Researcher: The target is a T9SS type A sorting domain-containing protein from Psychroserpens, possibly just one domain of it: MTYNGLINLLTLNSPRPIDTIEVFNMLGQRIIGVDSQNTIQNIDMSNVQSGAYIVMVSIGDQTKAIRVIKQ

The starting binder is this nanobody, numbered sequentially rather than by an antibody scheme: QVQLQESGGGLVQAGGSLRLSCTVSGRLSRFGQVGWFRQAAGKGREFVAAMSWSDGSTYHTDSVKGRFTISKDSAKNTMYLQMNSLKPEDTAVYYCAHRDYFSLIFAAEQFDNWGQGTQVTVSS

Computed backbone of the complex, before any changes:
Amino acid sequence: MTYNGLINLLTLNSPRPIDTIEVFNMLGQRIIGVDSQNTIQNIDMSNVQSGAYIVMVSIGDQTKAIRVIKQ
Amino acid sequence: QVQLQESGGGLVQAGGSLRLSCTVSGRLSRFGQVGWFRQAAGKGREFVAAMSWSDGSTYHTDSVKGRFTISKDSAKNTMYLQMNSLKPEDTAVYYCAHRDYFSLIFAAEQFDNWGQGTQVTVSS
Repeated sequence: MTYNGLINLLTLNSPRPIDTIEVFNMLGQRIIGVDSQNTIQNIDMSNVQSGAYIVMVSIGDQTKAIRVIKQ
Repeated sequence: QVQLQESGGGLVQAGGSLRLSCTVSGRLSRFGQVGWFRQAAGKGREFVAAMSWSDGSTYHTDSVKGRFTISKDSAKNTMYLQMNSLKPEDTAVYYCAHRDYFSLIFAAEQFDNWGQGTQVTVSS
């Protein structure tokens, strides 16, 4: 699983199709939630405040958390 | 894909109540959100209220909190906007709208599917 740092766009790349992507702020509030069926998924972050976020990615029964910084 | 149709608009005196309905056709994703926007003459579409369809969480703009209530009837696939204590400033065309993802930002350009609108006129 890889991602690109970004100002307005978060891109997730996975060898298997991603089921869901959720973005949480550091208070644990979900600010974005997306269903996917793609191995590459873009998430529009243009309306998201700069700061640190946790991205939870689900593939099948597995979930991975990624820390990202929105500039 | 998702199609929306509003009903229930009309003319009402200030202080009165009106209930709008939005019938949703098609399949909503688990993260989908449906909401109400309004457009007064000569202005852009502004957010009024929205809900996350699957869990029922609701969101309201500050100027309507305590006066407007959004709800749904899942069996009829219908969203409602109960508007109480109506003011002349609430006069507008009301649109229901849908997007297939969850966000806490409710800008009109983020919604992909729109109804045709229903006029609400509040007279003093």

Where do they meet?

Modeller: On target strand residues T20 to E22 and I31 to D35, and loop residues Q29, R30 and N47. The binder's F31, in CDR1, lies against T20, E22, R30 and G33 to D35. In CDR3, F102 covers target R30 to G33 and L104 meets Q29 and I31, their backbones hydrogen-bonding to G33 and I31 respectively. Binder I105 rests on N47. Every structure and verdict on binding here is computed, not measured.

Researcher: Call the best design so far the parent, with substitutions always in the binder. What does Y101->V do in CDR3?

Modeller: It ranks level with the parent and is not kept. Tyrosine only grazes target G33 and V34, while valine packs against V34, and binder S29 gains a hydrogen bond to D35. Neither contact brings a net benefit.

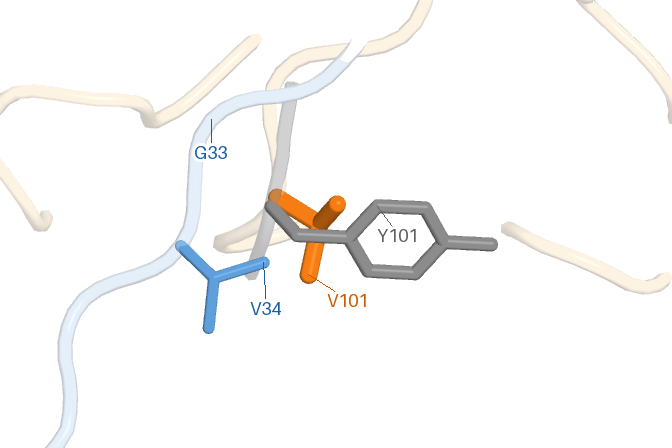
Y101->V beside target G33 and V34, with the old side chain gray, the new one orange and target residues blue. Here and below, any dashes link polar atoms that lie close in one sampled model; only those that persist from model to model count as bonds in the text.

Researcher: And R30->K, F31->L and Y101->F together?

Modeller: That mutant scores below the parent and has no reliable pose. Binder R30 and Y101 make only glancing contacts in the parent, so I suspect the loss of F31's broad ring, though the substitutions are not separated.

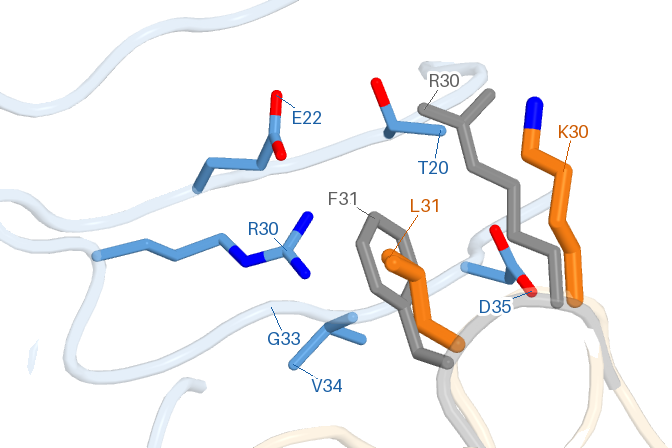
F31->L and R30->K with target T20, E22, R30 and G33 to D35.

Researcher: What about F31->R with F102->M?

Modeller: It ranks far lower, and its placement is uncertain. Flexible chains replace both rings lying on the target strand, probably sacrificing flat packing surface.

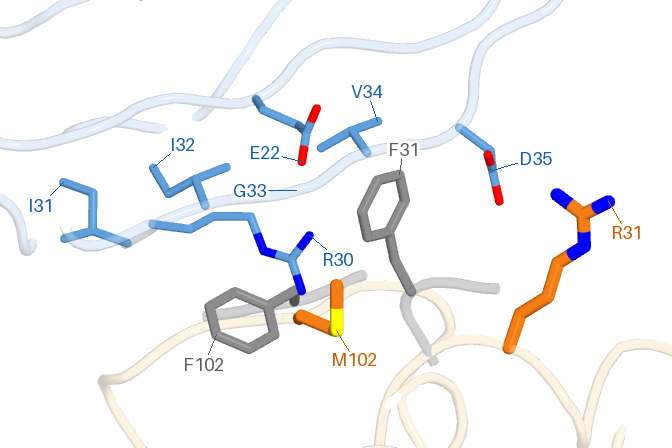
F31->R and F102->M laid onto the parent's pose, with target E22 and R30 to D35.

Researcher: How do F31->Q, F102->L and L104->Y fare?

Modeller: The mutant is far inferior by the score, with no trustworthy pose. Three main packing residues change at once, one becoming polar, one smaller and one bulkier, so none can be singled out.

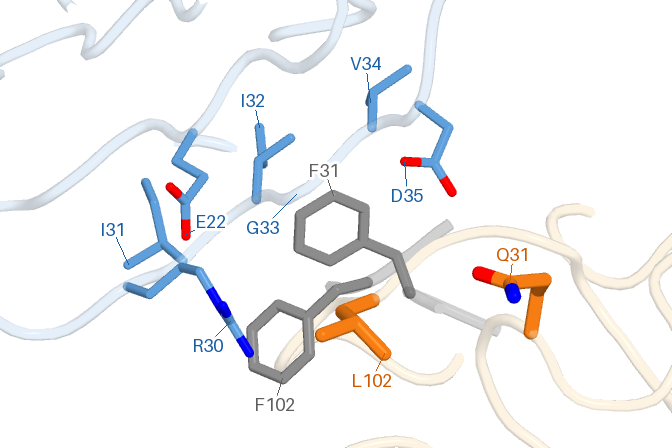
F31->Q and F102->L overlaid on the parent's pose, with target E22 and R30 to D35.

Researcher: What happens with I105->V?

Modeller: It scores above the parent and replaces it. Both side chains pack against target N47, so the contacts don't explain the gain. Valine, one carbon smaller, may simply fit more comfortably.

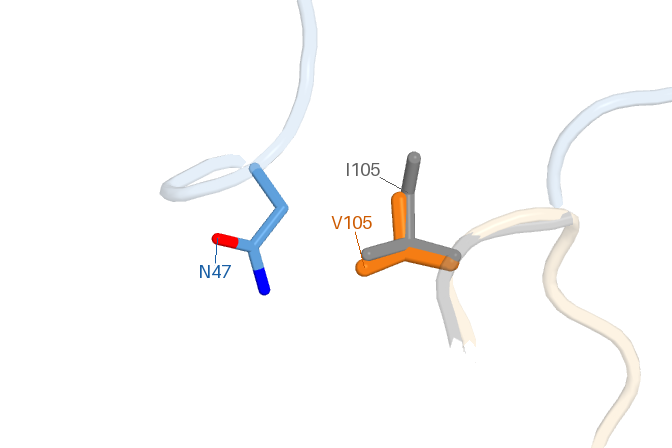
I105->V beside target N47.

Researcher: And F31->W with F102->L?

Modeller: This pair ranks lower. Both positions keep their packing partners, and the backbone bond to G33 survives. W31 and binder R30 gain hydrogen bonds to target D35 and T20 respectively, but binder D55 loses its salt bridge with target R30. That loss, or a poorer fit, may outweigh the new bonds.

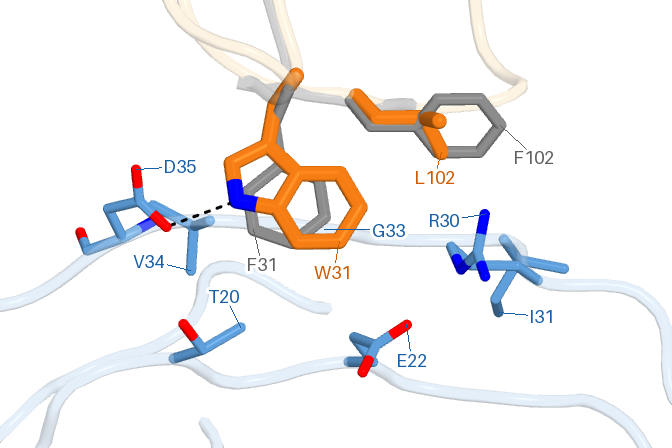
F31->W and F102->L with target T20, E22, R30, I31 and G33 to D35.

Researcher: What comes of S29->G, F102->Y and L104->Y?

Modeller: They score far below the parent, without a dependable pose. Glycine may loosen CDR1 near target D35, and tyrosine may crowd leucine's place against Q29 and I31. The hydroxyl added at 102 cannot be judged separately.

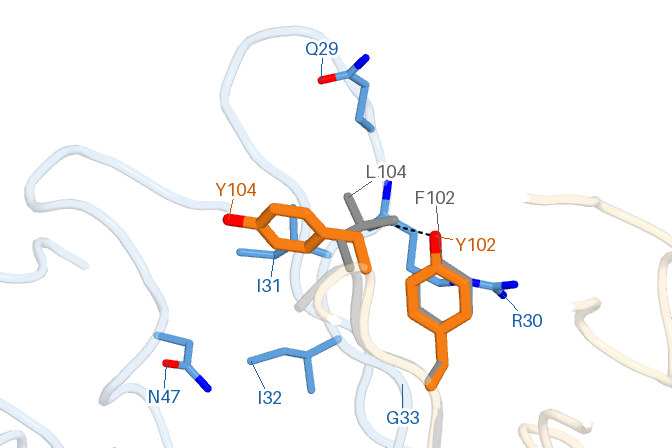
F102->Y and L104->Y with target Q29 to G33 and N47.

Researcher: How about R30->L with S103->L?

Modeller: By the score, it is far inferior. In this parent, binder R30 forms a salt bridge with target D35, whereas leucine manages only a backbone hydrogen bond. S103 skims target I31, and its replacement packs on I32. The lost charge pair or the added bulk could be responsible.

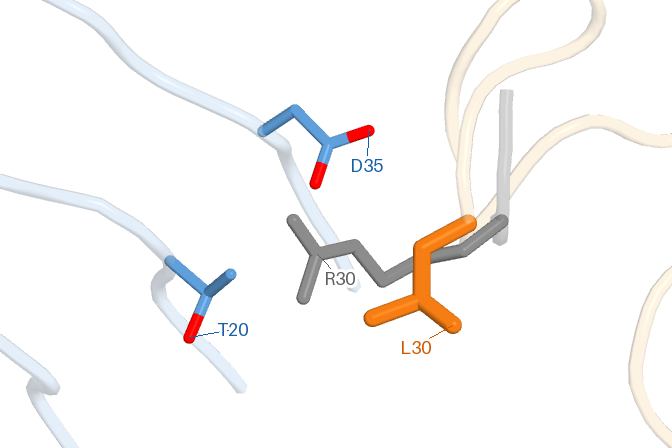
R30->L near target T20 and D35.

Researcher: And S103->W alone?

Modeller: It ranks far lower, with no convincing pose. Serine hardly reaches target I31, but it sits between two residues that contact the strand. Since leucine here also belongs to a much weaker-scoring mutant, I infer that bulk is unwelcome.

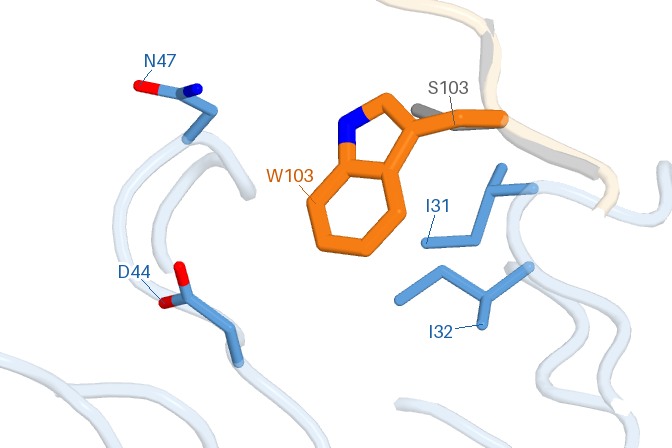
S103->W near target I31, I32, D44 and N47.

Researcher: What do F31->Y and F102->S give?

Modeller: A mutant scoring far below the parent, with unresolved placement. Serine removes the ring covering target R30 to G33, and tyrosine adds a hydroxyl to the closely packed position 31. Either could hurt.

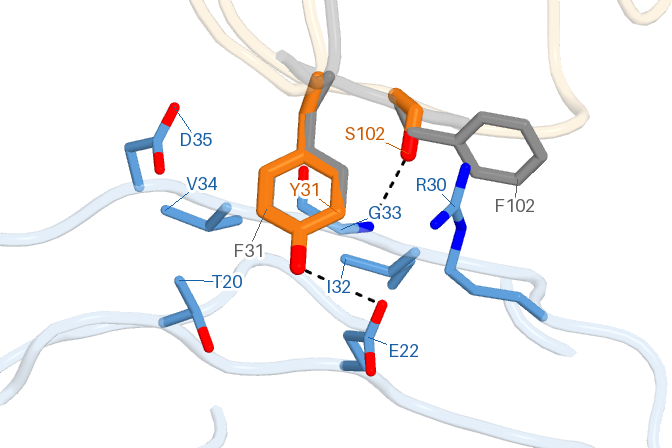
F31->Y and F102->S with target T20, E22, R30 and I32 to D35.

Researcher: What about D55->E in CDR2?

Modeller: The score is essentially unchanged, so the parent stays. Both acids form a salt bridge with target R30, which apparently accepts either length.

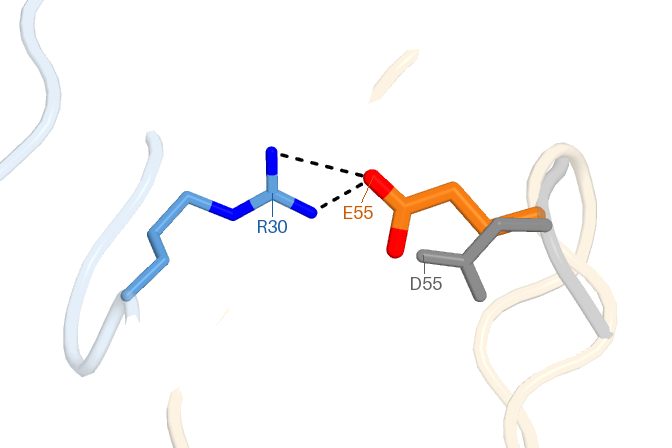
D55->E beside target R30.

Researcher: How does F31->L do by itself?

Modeller: It is far inferior by the score. Leucine still meets target G33, V34 and D35 but loses T20, E22 and R30. This isolates position 31, and suggests that hydrophobicity is insufficient without the ring's reach across both strands.

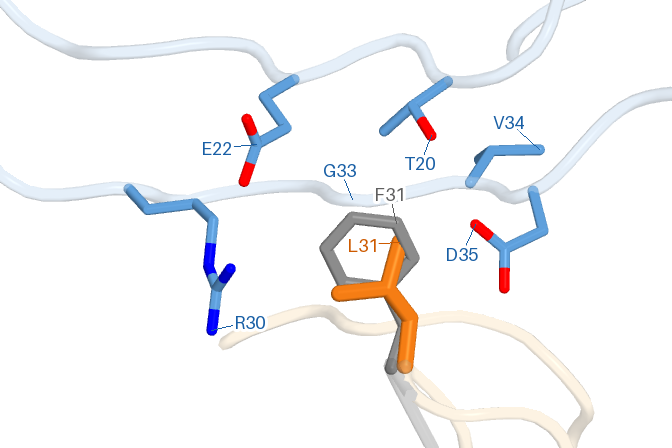
F31->L with target T20, E22, R30 and G33 to D35.

Researcher: And D55->E combined with D100->N?

Modeller: This mutant ranks higher and becomes the parent. The salt bridge with target R30 persists, and binder R30 and F31 gain backbone hydrogen bonds to D35. Position 100, in CDR3, has no lasting target contact either way. Because D55->E alone is neutral, D100->N appears to matter, by itself or in combination, perhaps by adjusting the loops.

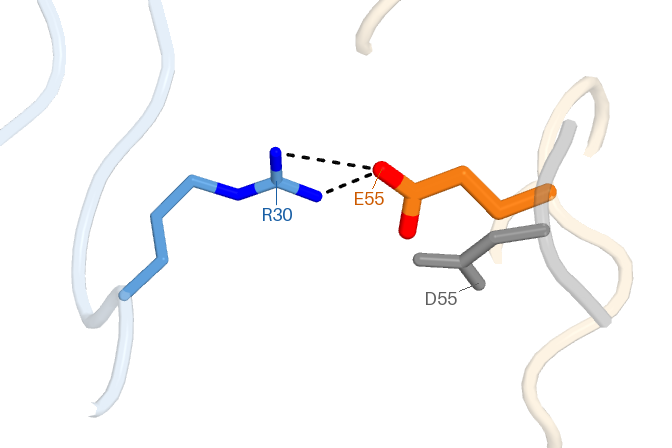
D55->E with target R30.

Researcher: What is the effect of S29->L and V105->L?

Modeller: The mutant scores about the same and is set aside. L29 packs on target D35, which serine only brushes, and L105 keeps valine's contact with N47. The extra hydrophobic surface yields no evident advantage.

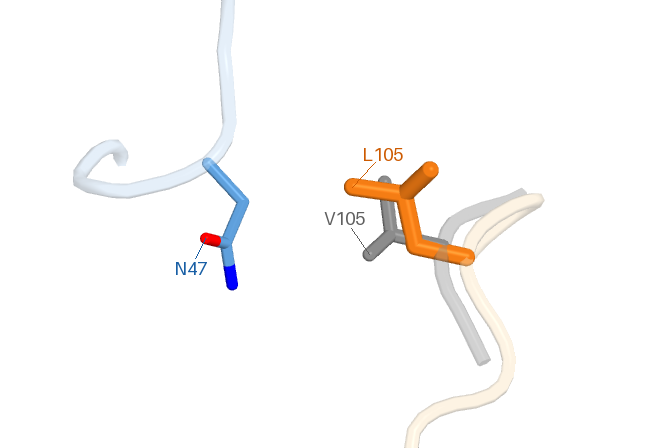
V105->L beside target N47.

Researcher: And F31->V with Y101->W?

Modeller: That scores far below the parent, and no pose is reliable. Valine probably cannot span F31's patch from target T20 to D35. Tryptophan also adds bulk where Y101 only grazes G33 and V34.

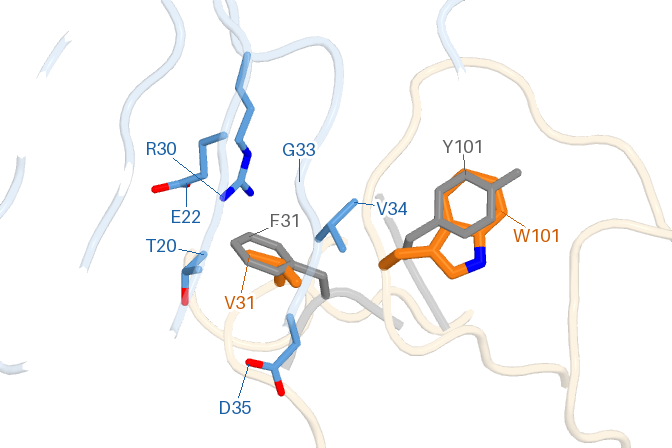
F31->V and Y101->W with target T20, E22, R30 and G33 to D35.

Researcher: How do S52->L, F102->Y and A107->L turn out?

Modeller: The mutant is superior by the score, and all three carry forward. Y102 preserves the packing on target R30 to G33 and the backbone bond. L52 in CDR2 and L107 in CDR3 lightly touch target R30 and N47 respectively, where their predecessors had no steady contact. Binder S29 now packs on and hydrogen-bonds to D35, although binder R30 comes near the like-charged target R30. No single substitution can take the credit, but tyrosine is evidently acceptable at 102 in this setting.

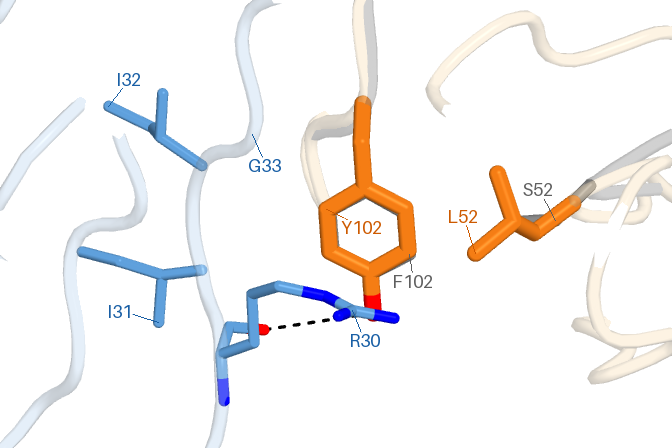
F102->Y and S52->L with target R30 to G33.

Researcher: What about E55->Y and L104->Q?

Modeller: Together they rank far lower, leaving the pose uncertain. Tyrosine cannot supply the salt bridge to target R30, and glutamine puts a polar group where leucine packs on Q29 and I31. Both are plausible costs.

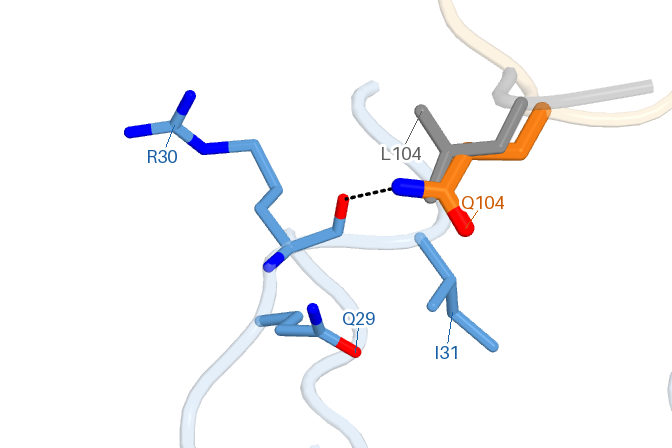
L104->Q with target Q29, R30 and I31.

Researcher: And E55->S with V105->N?

Modeller: It scores far below the parent. N105 still packs on target N47 and adds a hydrogen bond to its backbone, but S55 loses the salt bridge to target R30. Binder S29's packing on D35 disappears, as does the close approach of the two arginines. I suspect the missing acid, though the polar residue at 105 may contribute.

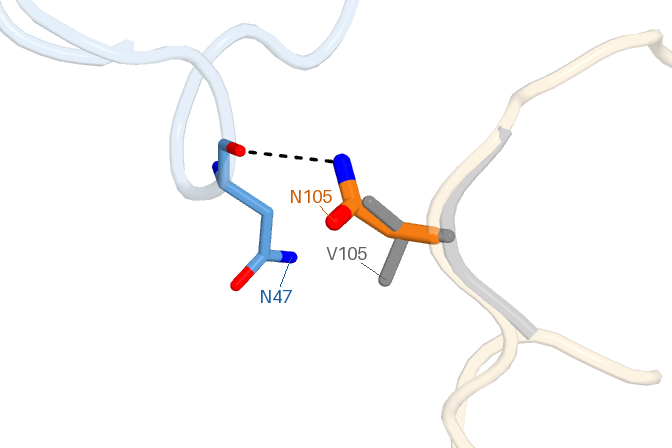
V105->N beside target N47.

Researcher: What happens with F31->W, Y102->W and L104->M?

Modeller: The result ranks far lower, with no credible pose. Two larger rings may crowd the strand around target G33, while methionine replaces leucine's branched shape against Q29 and I31. Their effects cannot be separated.

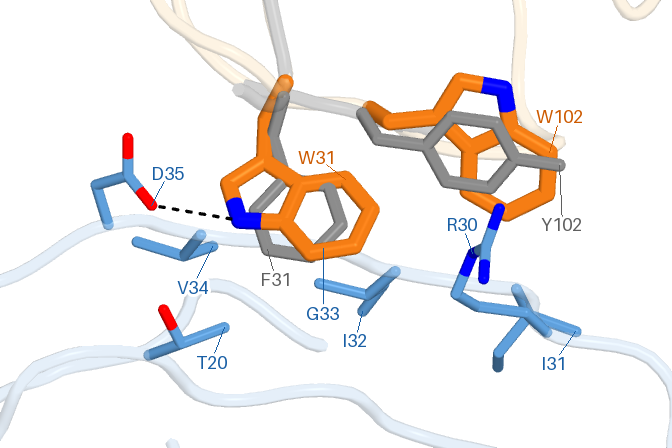
F31->W and Y102->W with target T20 and R30 to D35.

Researcher: Which design is best overall?

Modeller: The one carrying S52->L, D55->E, D100->N, F102->Y, I105->V and A107->L. It ranks far higher than the start, with a moderately confident predicted interface: QVQLQESGGGLVQAGGSLRLSCTVSGRLSRFGQVGWFRQAAGKGREFVAAMLWSEGSTYHTDSVKGRFTISKDSAKNTMYLQMNSLKPEDTAVYYCAHRNYYSLVFLAEQFDNWGQGTQVTVSS

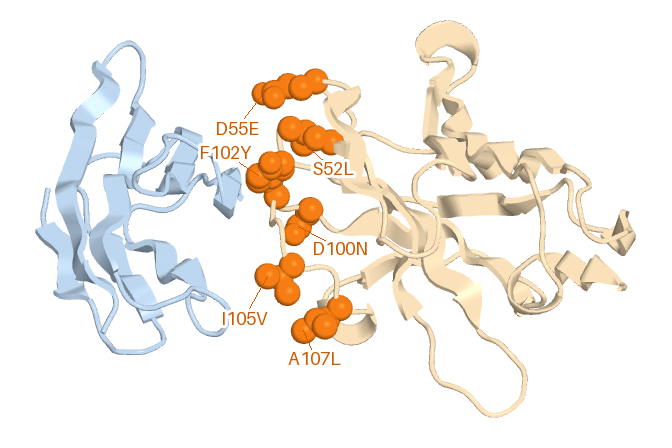
The final complex, with the target pale blue, the binder pale orange and side chains that differ from the start as orange spheres.

Researcher: So what does this target want from a binder?

Modeller: The predictions favor two aromatic rings along its strand. One is phenylalanine at binder position 31, spanning target T20, E22, R30 and G33 to D35; every mutant replacing it ranks lower. The other is phenylalanine or tyrosine at 102, with its backbone bonded to G33. They also favor an acid at 55 facing target R30, leucine at 104 against Q29 and I31, a modest aliphatic residue such as valine at 105 against N47, and CDR1 hydrogen bonds to D35. Asparagine at 100 seems to help indirectly.

They argue against bulk at 103, shrinking or enlarging the two rings, and removing the acid, though much of that evidence comes from combined substitutions. An added hydrogen bond or hydrophobic contact does not by itself ensure better predicted binding.